Nanobody recognition of a helical site on a Roseobacteraceae serine protease

A surface that mixes charged and nonpolar side chains poses a chemical problem: a binder must cover the nonpolar parts without leaving the charges stripped of water and unpaired. This Roseobacteraceae serine protease presented such a site, largely helical, with leucine, methionine and alanine among acids and arginines. All structures and binding effects described here were computed by a model, and none was measured.

Target sequence: MLNGLRAEAGLAPLSASSALEKAARRHARDMARRGFFAHSGSDGSDVMDRARRAGYRPCQIAENIAKGQRSVEEVVADWMTSPGHRRNMLNDGVRDYGMVRGDGNVWVLVLGRDGC

Starting nanobody: QVQLQESGGGLVQAGGSLRLSCAASGRVDGILLEGWFRQAPGKEREFVAAVLVRTGNTYNADSVKGRFTISRDNAKNTVSLQMNSLKPEDTAVYYCAALVFDPNKERFTLYWGQGTQVTVSS

Structure prediction before any mutation:
Amino acid sequence: MLNGLRAEAGLAPLSASSALEKAARRHARDMARRGFFAHSGSDGSDVMDRARRAGYRPCQIAENIAKGQRSVEEVVADWMTSPGHRRNMLNDGVRDYGMVRGDGNVWVLVLGRDGC
Amino acid sequence: QVQLQESGGGLVQAGGSLRLSCAASGRVDGILLEGWFRQAPGKEREFVAAVLVRTGNTYNADSVKGRFTISRDNAKNTVSLQMNSLKPEDTAVYYCAALVFDPNKERFTLYWGQGTQVTVSS
């Protein structure tokens, strides 16, 4: 659905990245295990730090988080109603993504570009 | 403002079929995405199916893949859900939803219909 919405906006599709998915999964797990909901990790990391630790070399990075949605379609539609989250998903400068649904229906989407 | 009106719900035996329809009225030219959610008694609302208006790409929940087909009539601003091989666990209130861009406010809003009951008896 993310790439479908990008196509509606005339944007190129994003490629799935195992590194960005790993970064997303670690943060989703951190939030679920530690019972918090924030872009900052429990260790003080930001999304840039987490992407680098996962083996990505980001020149651009962005993150959307959500909690409670029961499907990818629901969470992506809800993010479209939020200007900041929408801007991240429809960013023309990113090339790759990683998206996970963690325990407690915690959602993390990491969007990135390497090799700038 | 967009208004959504569902129709086609009812009682059907397991293995049967129903077709739901949702007519959109008002400022319908901003509709980007249309779809269906459902809510069974005592359960949270769950996604069923959606269609992108311009490209026609469709998305289905895993629980209904191969059984339900979403389609849209762009001329009538009507989205339909063909439900085949119905099961008792498909019993729910089915809600139409639309994601609509308001160019004056430069915002998307998610609109909901009032729902239509689908009951599948064994």
């Amino acid at each position: 659905m993310l790439n479908g919405l990008r196509a509606e906006a005339g944007l190129a599709p994003l490629s799935a990245s195992s590194a960005l998915e790993k970064a997303a999964r670690r943060h989703a797990r951190d939030m679920a295990r530690r019972g918090f909901f924030a872009h900052s990790g429990s260790d003080g990391s930001d999304v840039m730090d987490r992407a680098r630790r996962a083996g990505y070399r980001p020149c651009q990075i962005a993150e959307n988080i959500a909690k409670g949605q029961r499907s990818v379609e629901e969470v992506v539609a809800d993010w479209m109603t939020s200007p900041g989250h929408r801007r991240n998903m429809l960013n023309d400068g990113v090339r790759d993504y990683g998206m996970v649904r963690g325990d407690g229906n915690v959602w993390v989407l990491v969007l990135g570009r390497d090799g700038c | 403002q967009v208004q959504l009106q569902e129709s086609g719900g009812g009682l059907v035996q397991a293995g049967g079929s129903l077709r739901l329809s949702c007519a959109a009225s008002g400022r319908v030219d901003g509709i980007l995405l249309e779809g269906w959610f459902r809510q069974a008694p005592g359960k949270e609302r769950e996604f069923v199916a959606a269609v992108l208006v311009r490209t026609g790409n469709t998305y289905n929940a895993d629980s209904v893949k191969g059984r339900f087909t979403i389609s849209r009539d762009n001329a009538k601003n009507t989205v339909s859900l063909q439900m085949n091989s119905l099961k008792p666990e498909d019993t729910a209130v089915y809600y139409c939803a639309a994601l609509v861009f308001d160019p004056n406010k430069e915002r998307f809003t998610l609109y909901w219909g009032q729902g239509t009951q689908v009951t599948v008896s064994s």

Residues were numbered sequentially along each chain, and every change was made in the binder. Initially, its CDR1 and CDR2 loops lay mainly against target M1, G4, L5 and E8. Its framework met target R70, S71, E73 and E74, and CDR3 reached target M80, T81 and R86. This nanobody was the first running best.

1. Predicted binding after L52→R/N57→R/L99→I deteriorated sharply. In CDR2, L52 had rested against target G4, L5 and E8 while N57 grazed G4; in CDR3, L99 had touched target M80. The new design could not be placed reliably. Two long, charged arginines may have suited this partly nonpolar helix face poorly, although their individual effects were not separated.

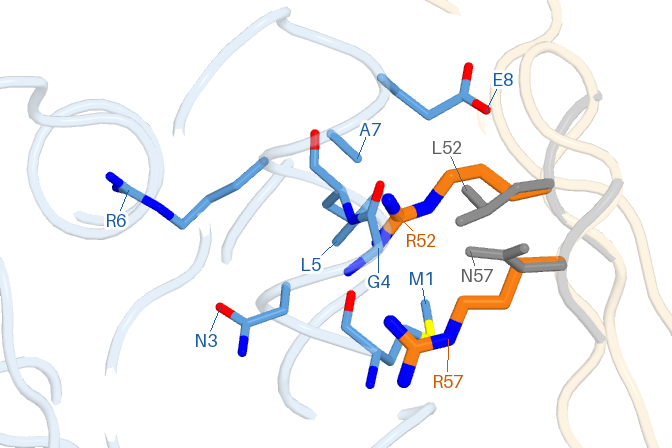
Binder changes L52→R/N57→R beside target G4, L5 and E8, with old side chains gray, new ones orange and target residues blue. Here and below, any dashes link polar atoms that lie close in one sampled model; the text counts only contacts that most of the models share.

2. As for L33→H, the design was predicted to bind far more loosely. L33, in CDR1, had lain against target M1, and no dependable pose emerged with histidine. A polar, rigid ring was plausibly a poorer partner for methionine than leucine had been.

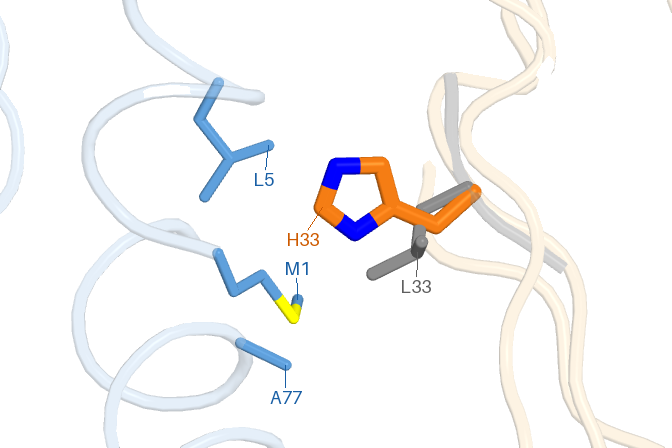
Binder change L33→H with target M1, L5 and A77.

3. According to the model, L110→P probably lowered affinity greatly. L110, in CDR3, had only brushed target D78 and T81, so lost contacts hardly explained why the complex became uncertain. Proline restricts the backbone and lacks an amide hydrogen, and it may have distorted the loop.

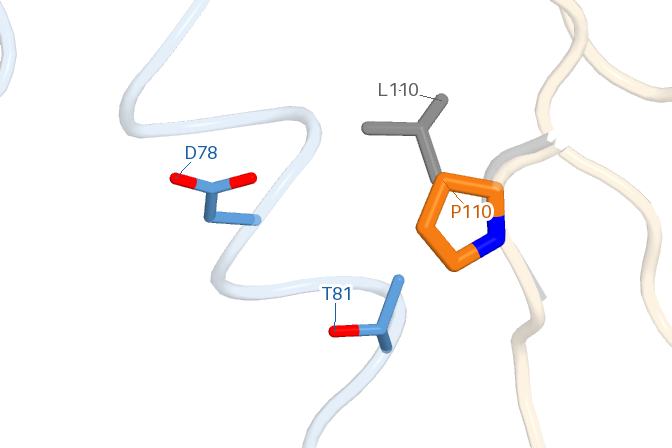
Binder change L110→P with target D78 and T81.

4. The binder bearing L99→I was expected to hold the target better than the running best. Isoleucine kept this CDR3 position against target M80 and added contact with target R86. The pose shifted: binder L32 exchanged target L5 for A9, binder L33 exchanged target M1 for L5, and framework F37 exchanged target E74 for A77. Branching nearer the backbone apparently allowed a better seating while preserving nonpolar character. The change was carried forward, and it suggested that the arginines had caused the loss in design 1.

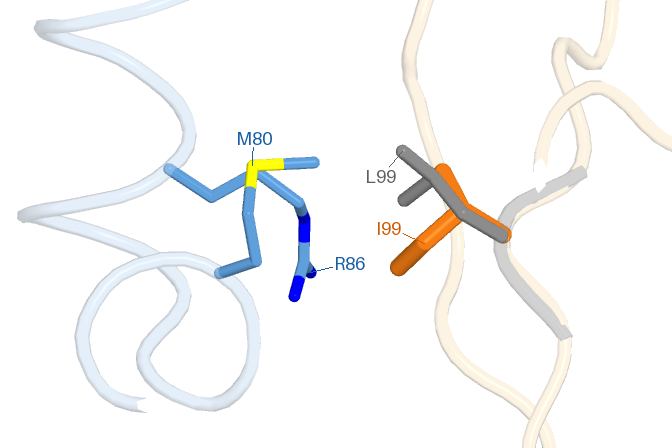
Binder change L99→I with target M80 and R86.

5. The sequence containing L32→I/F108→Y bound more loosely in the prediction. In CDR1, L32 had contacted target E8 and A9, whereas I32 only skimmed target L5, E8 and M80. In the running best, CDR3 residue F108 lay against target A9 and L90 and made a backbone hydrogen bond to target R86. Y108 instead leaned on target M80 and R86 in a shifted pose, and binder F37 lost target A77 and T81. This displacement may have explained the loss.

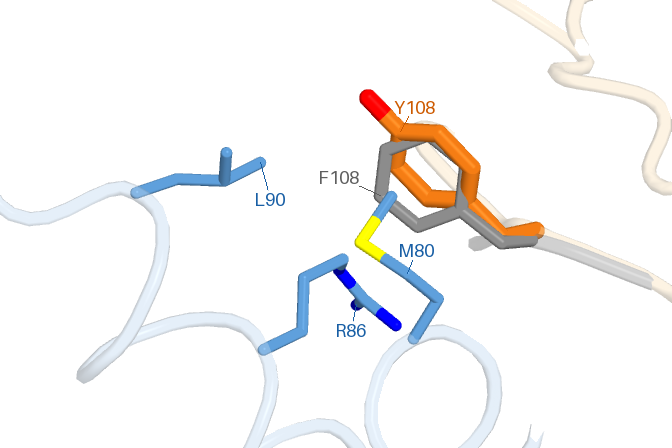
Binder change F108→Y with target M80, R86 and L90.

6. Modelled binding after L32→I alone deteriorated greatly. Leucine had met target E8 and A9, but the isoleucine design gave no trustworthy pose for comparison. Since the two residues are isomers, shape rather than size presumably mattered in this background.

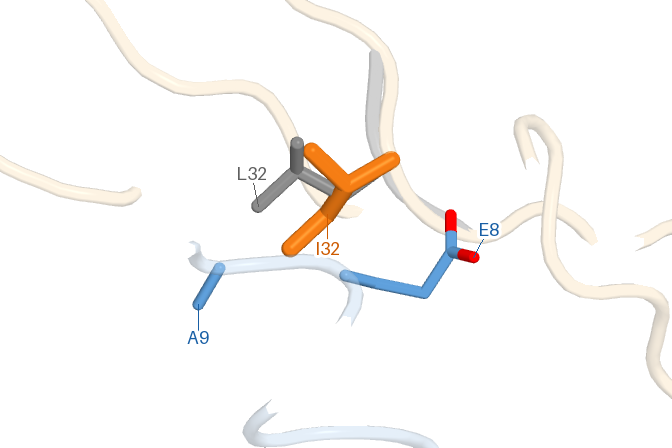
Binder change L32→I with target E8 and A9.

7. With L32→I/E106→N/R107→E, the design was predicted to bind more tightly. Binder I32 retained target E8 but not A9, and CDR3 positions 106 and 107 had no stable target contact before or after. Binder F101 now reached target A9, while binder R54 settled against target E8 and lost a hydrogen bond to the backbone of target A7. Because L32→I alone had been harmful, the CDR3 changes seemed to alter its context, perhaps through loop conformation or charge distribution. All three were carried forward.

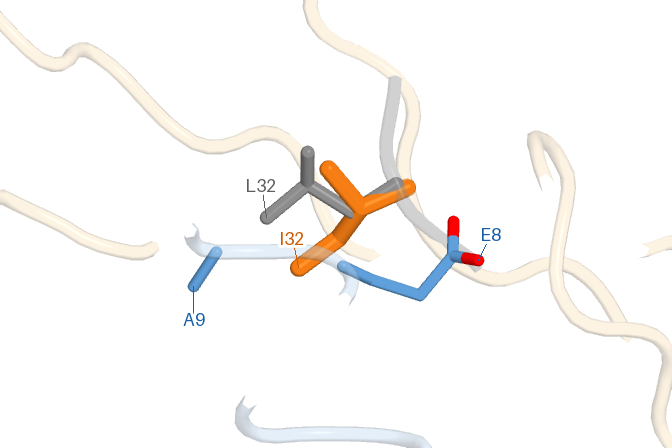
Binder change L32→I beside target residues E8 and A9.

8. By the model's estimate, V53→D/Y59→K/F101→W probably lowered affinity. In CDR2, D53 lost the backbone hydrogen bond that valine had made to target E8, and K59 touched target T81 where tyrosine had covered M1 and E73. In CDR3, position 101 moved from target A9 to V72 and E73 as the pose shifted. Repulsion between the new aspartate and target E8 was one possible cause, but no change was isolated.

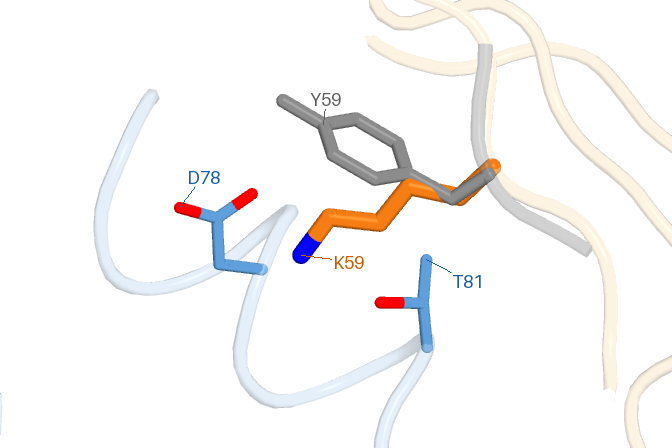
Binder change Y59→K with target D78 and T81.

9. The binder bearing Y59→W/F101→V/L110→E was computed to hold the target far worse than the running best. Binder W59 kept target M1 and E73 and added a hydrogen bond to the E73 backbone. Binder E110 kept target T81 and formed a salt bridge with target R86, while binder V101 lost target A9. These mostly added contacts did not explain the result, though new polar pairs need not repay the cost of shedding water.

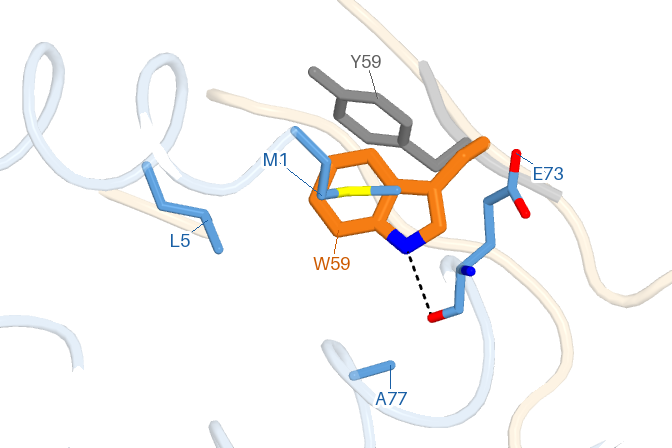
Binder change Y59→W with target M1, L5, E73 and A77.

10. The sequence containing L52→K/Y59→N bound more loosely in the model. Binder L52 had covered target G4, L5 and E8, and binder Y59 target M1 and E73. In a different pose, the lysine formed a salt bridge with target D78 and the asparagine a hydrogen bond with target T81. These polar pairings apparently failed to replace the original CDR2 packing.

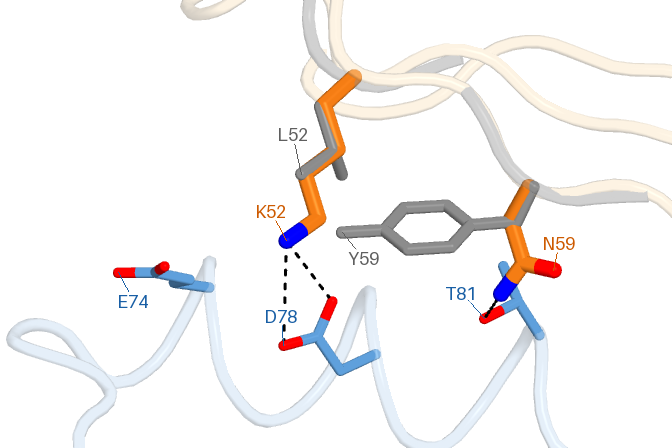
Binder changes L52→K/Y59→N with target E74, D78 and T81.

11. Predicted binding after F108→W/T109→L improved. Binder W108 preserved the contacts with target A9 and L90 and the backbone hydrogen bond to target R86, which binder position 109 still only grazed. Binder E107 gained a salt bridge with target R87, while binder F101 left target A9. The larger ring or its new neighbour may have positioned CDR3 for that charge pair. Both changes were carried forward.

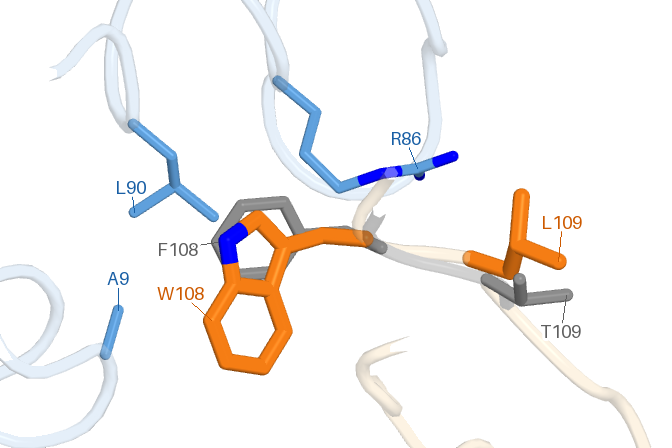
Binder changes F108→W/T109→L with target A9, R86 and L90.

12. In the case of I32→L/L52→W/L109→I, much looser binding was predicted. Binder positions 32 and 109 kept their contacts, but W52 touched target M1 in place of G4 while retaining L5 and E8. Binder L33 lost target L5, although binder R54 regained its bond to target A7. Tryptophan may have been too bulky to lie where leucine had fitted over the glycine, but the other changes could also have contributed.

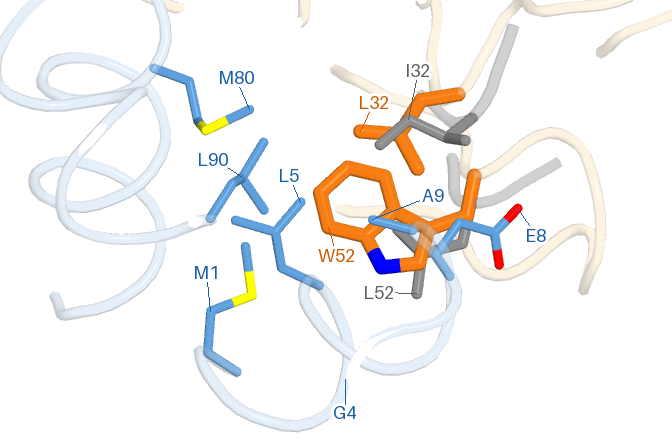
Binder changes L52→W/I32→L with target M1, G4, L5, E8 and A9.

13. The model indicated that W108→Y probably lowered affinity greatly. Tyrosine kept target L90 but lost target A9 and the backbone hydrogen bond to target R86, resting instead against M80 and R86. As the pose shifted, binder I32, L33 and F37 lost target E8, L5 and A77, respectively. The resemblance to design 5 suggested that moving this ring away from A9 disturbed the wider interface.

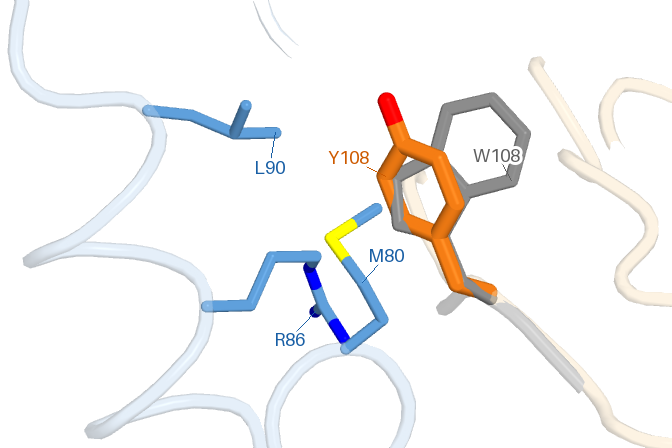
Binder change W108→Y with target M80, R86 and L90.

14. The binder bearing E107→Y/L109→S was expected to adhere far less well than the running best. Neither new side chain held a lasting target contact, and the salt bridge to target R87 disappeared. So did the backbone hydrogen bonds from binder V53 to target E8 and from binder W108 to target R86, along with the contact between binder I99 and R86. Losing the charge pair was a plausible cause, though serine may also have loosened CDR3.

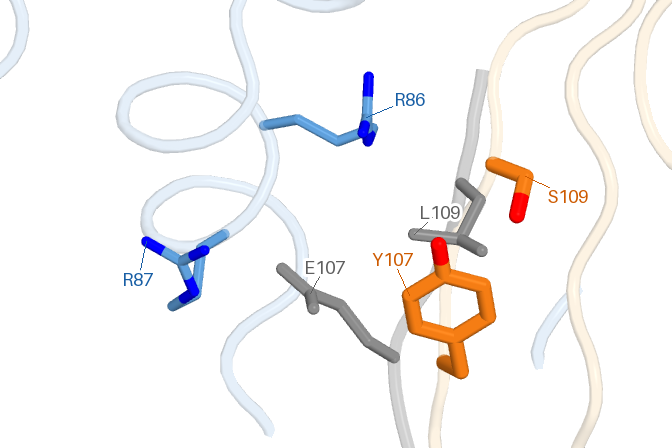
Binder changes E107→Y/L109→S with target R86 and R87.

15. The sequence containing L52→N/Y59→R/E107→D bound far more loosely in the calculation. No reliable pose was obtained. The CDR2 changes put polar groups where leucine and tyrosine had covered target M1, G4, L5, E8 and E73. Aspartate kept the charge at binder position 107 but, being shorter, may not have reached target R87. Any of these could have contributed.

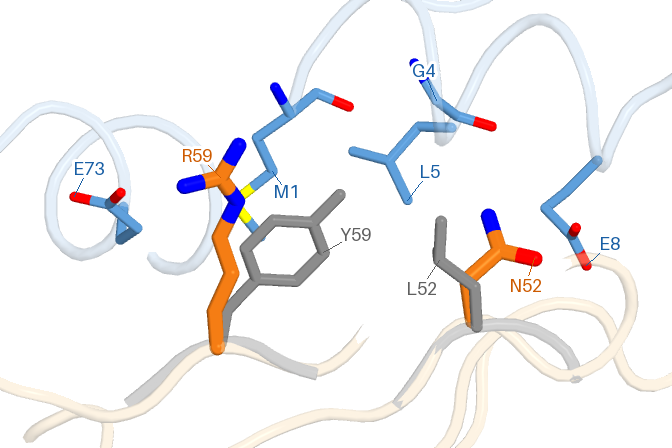
Binder changes Y59→R/L52→N with target M1, G4, L5, E8 and E73.

16. Computed binding after Y59→M/W108→Q deteriorated severely. Binder M59 still touched target M1 and E73. Binder Q108 kept the backbone bond to target R86, lay against R86 and L90, and added a hydrogen bond to the backbone of target R87. However, it lost target A9, and the salt bridge from binder E107 broke. Flexible chains may have been poor substitutes for two broad aromatic surfaces.

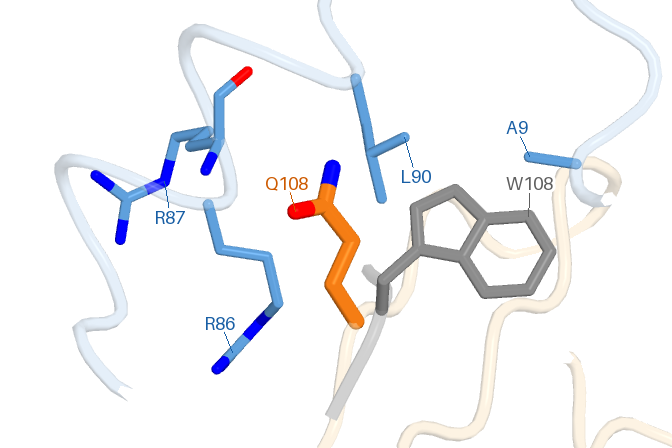
Binder change W108→Q with target A9, R86, R87 and L90.

17. For V53→T/T55→A/W108→Y, the prediction was tighter binding. CDR2 positions 53 and 55 kept their hydrogen bonds to target E8, as was reasonable for bonds made through the backbone. Unlike in design 13, binder Y108 retained target A9 and L90 and the backbone bond to target R86, and binder L33 gained target M80. The CDR2 changes may have stabilized a pose that accommodated tyrosine, though neither was tested alone. All three were kept.

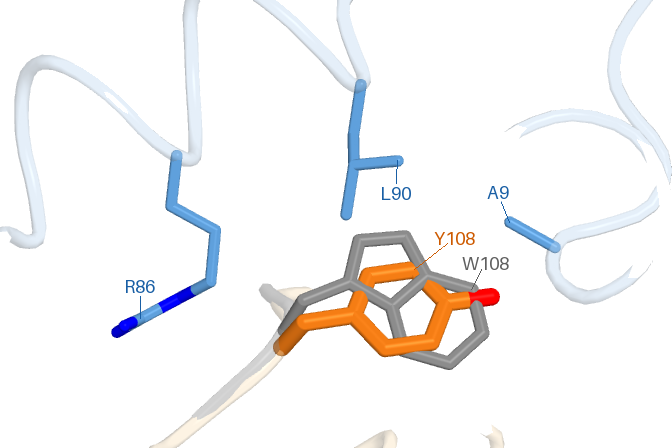
Binder change W108→Y with target A9, R86 and L90.

Design 17 was the best overall and was predicted to bind far better than the starting nanobody, with a confidently modelled interface. It carried L32→I/V53→T/T55→A/L99→I/E106→N/R107→E/F108→Y/T109→L.

Final sequence: QVQLQESGGGLVQAGGSLRLSCAASGRVDGIILEGWFRQAPGKEREFVAAVLTRAGNTYNADSVKGRFTISRDNAKNTVSLQMNSLKPEDTAVYYCAAIVFDPNKNEYLLYWGQGTQVTVSS

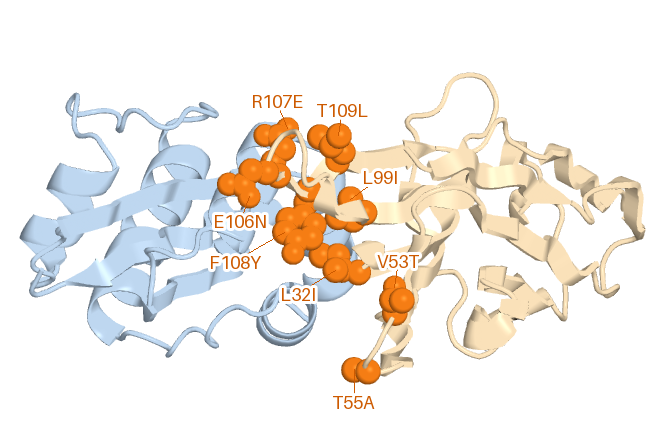
The whole final complex, with the target pale blue, the binder pale orange and side chains that differ from the start as orange spheres.

Taken together, the predictions favored closely fitted nonpolar side chains supported by a few polar links. At the target's first helix, they favored binder L52 over target G4, L5 and E8, binder L33 against target L5 and M80, and the backbone of binder residues 53 to 55 bonded to target E8. Binder Y59 spanned target M1 and E73. The unchanged framework extended this surface, with F37, F47 and W112 together covering target E73, E74, A77 and T81.

In CDR3, the predictions favored isoleucine at 99 against target M80 and R86, glutamate at 107 opposite target R87, and an aromatic ring at 108 seated on target A9 and L90, its backbone bonded to R86. Binder Y108 and I32 were favored only alongside particular changes elsewhere. The model disfavored histidine at binder position 33 and proline at 110. On the less direct evidence of combined changes, it also disfavored polar or bulky residues at 52, replacement of Y59 or E107, and loss of the ring at 108, even where new hydrogen bonds or salt bridges appeared.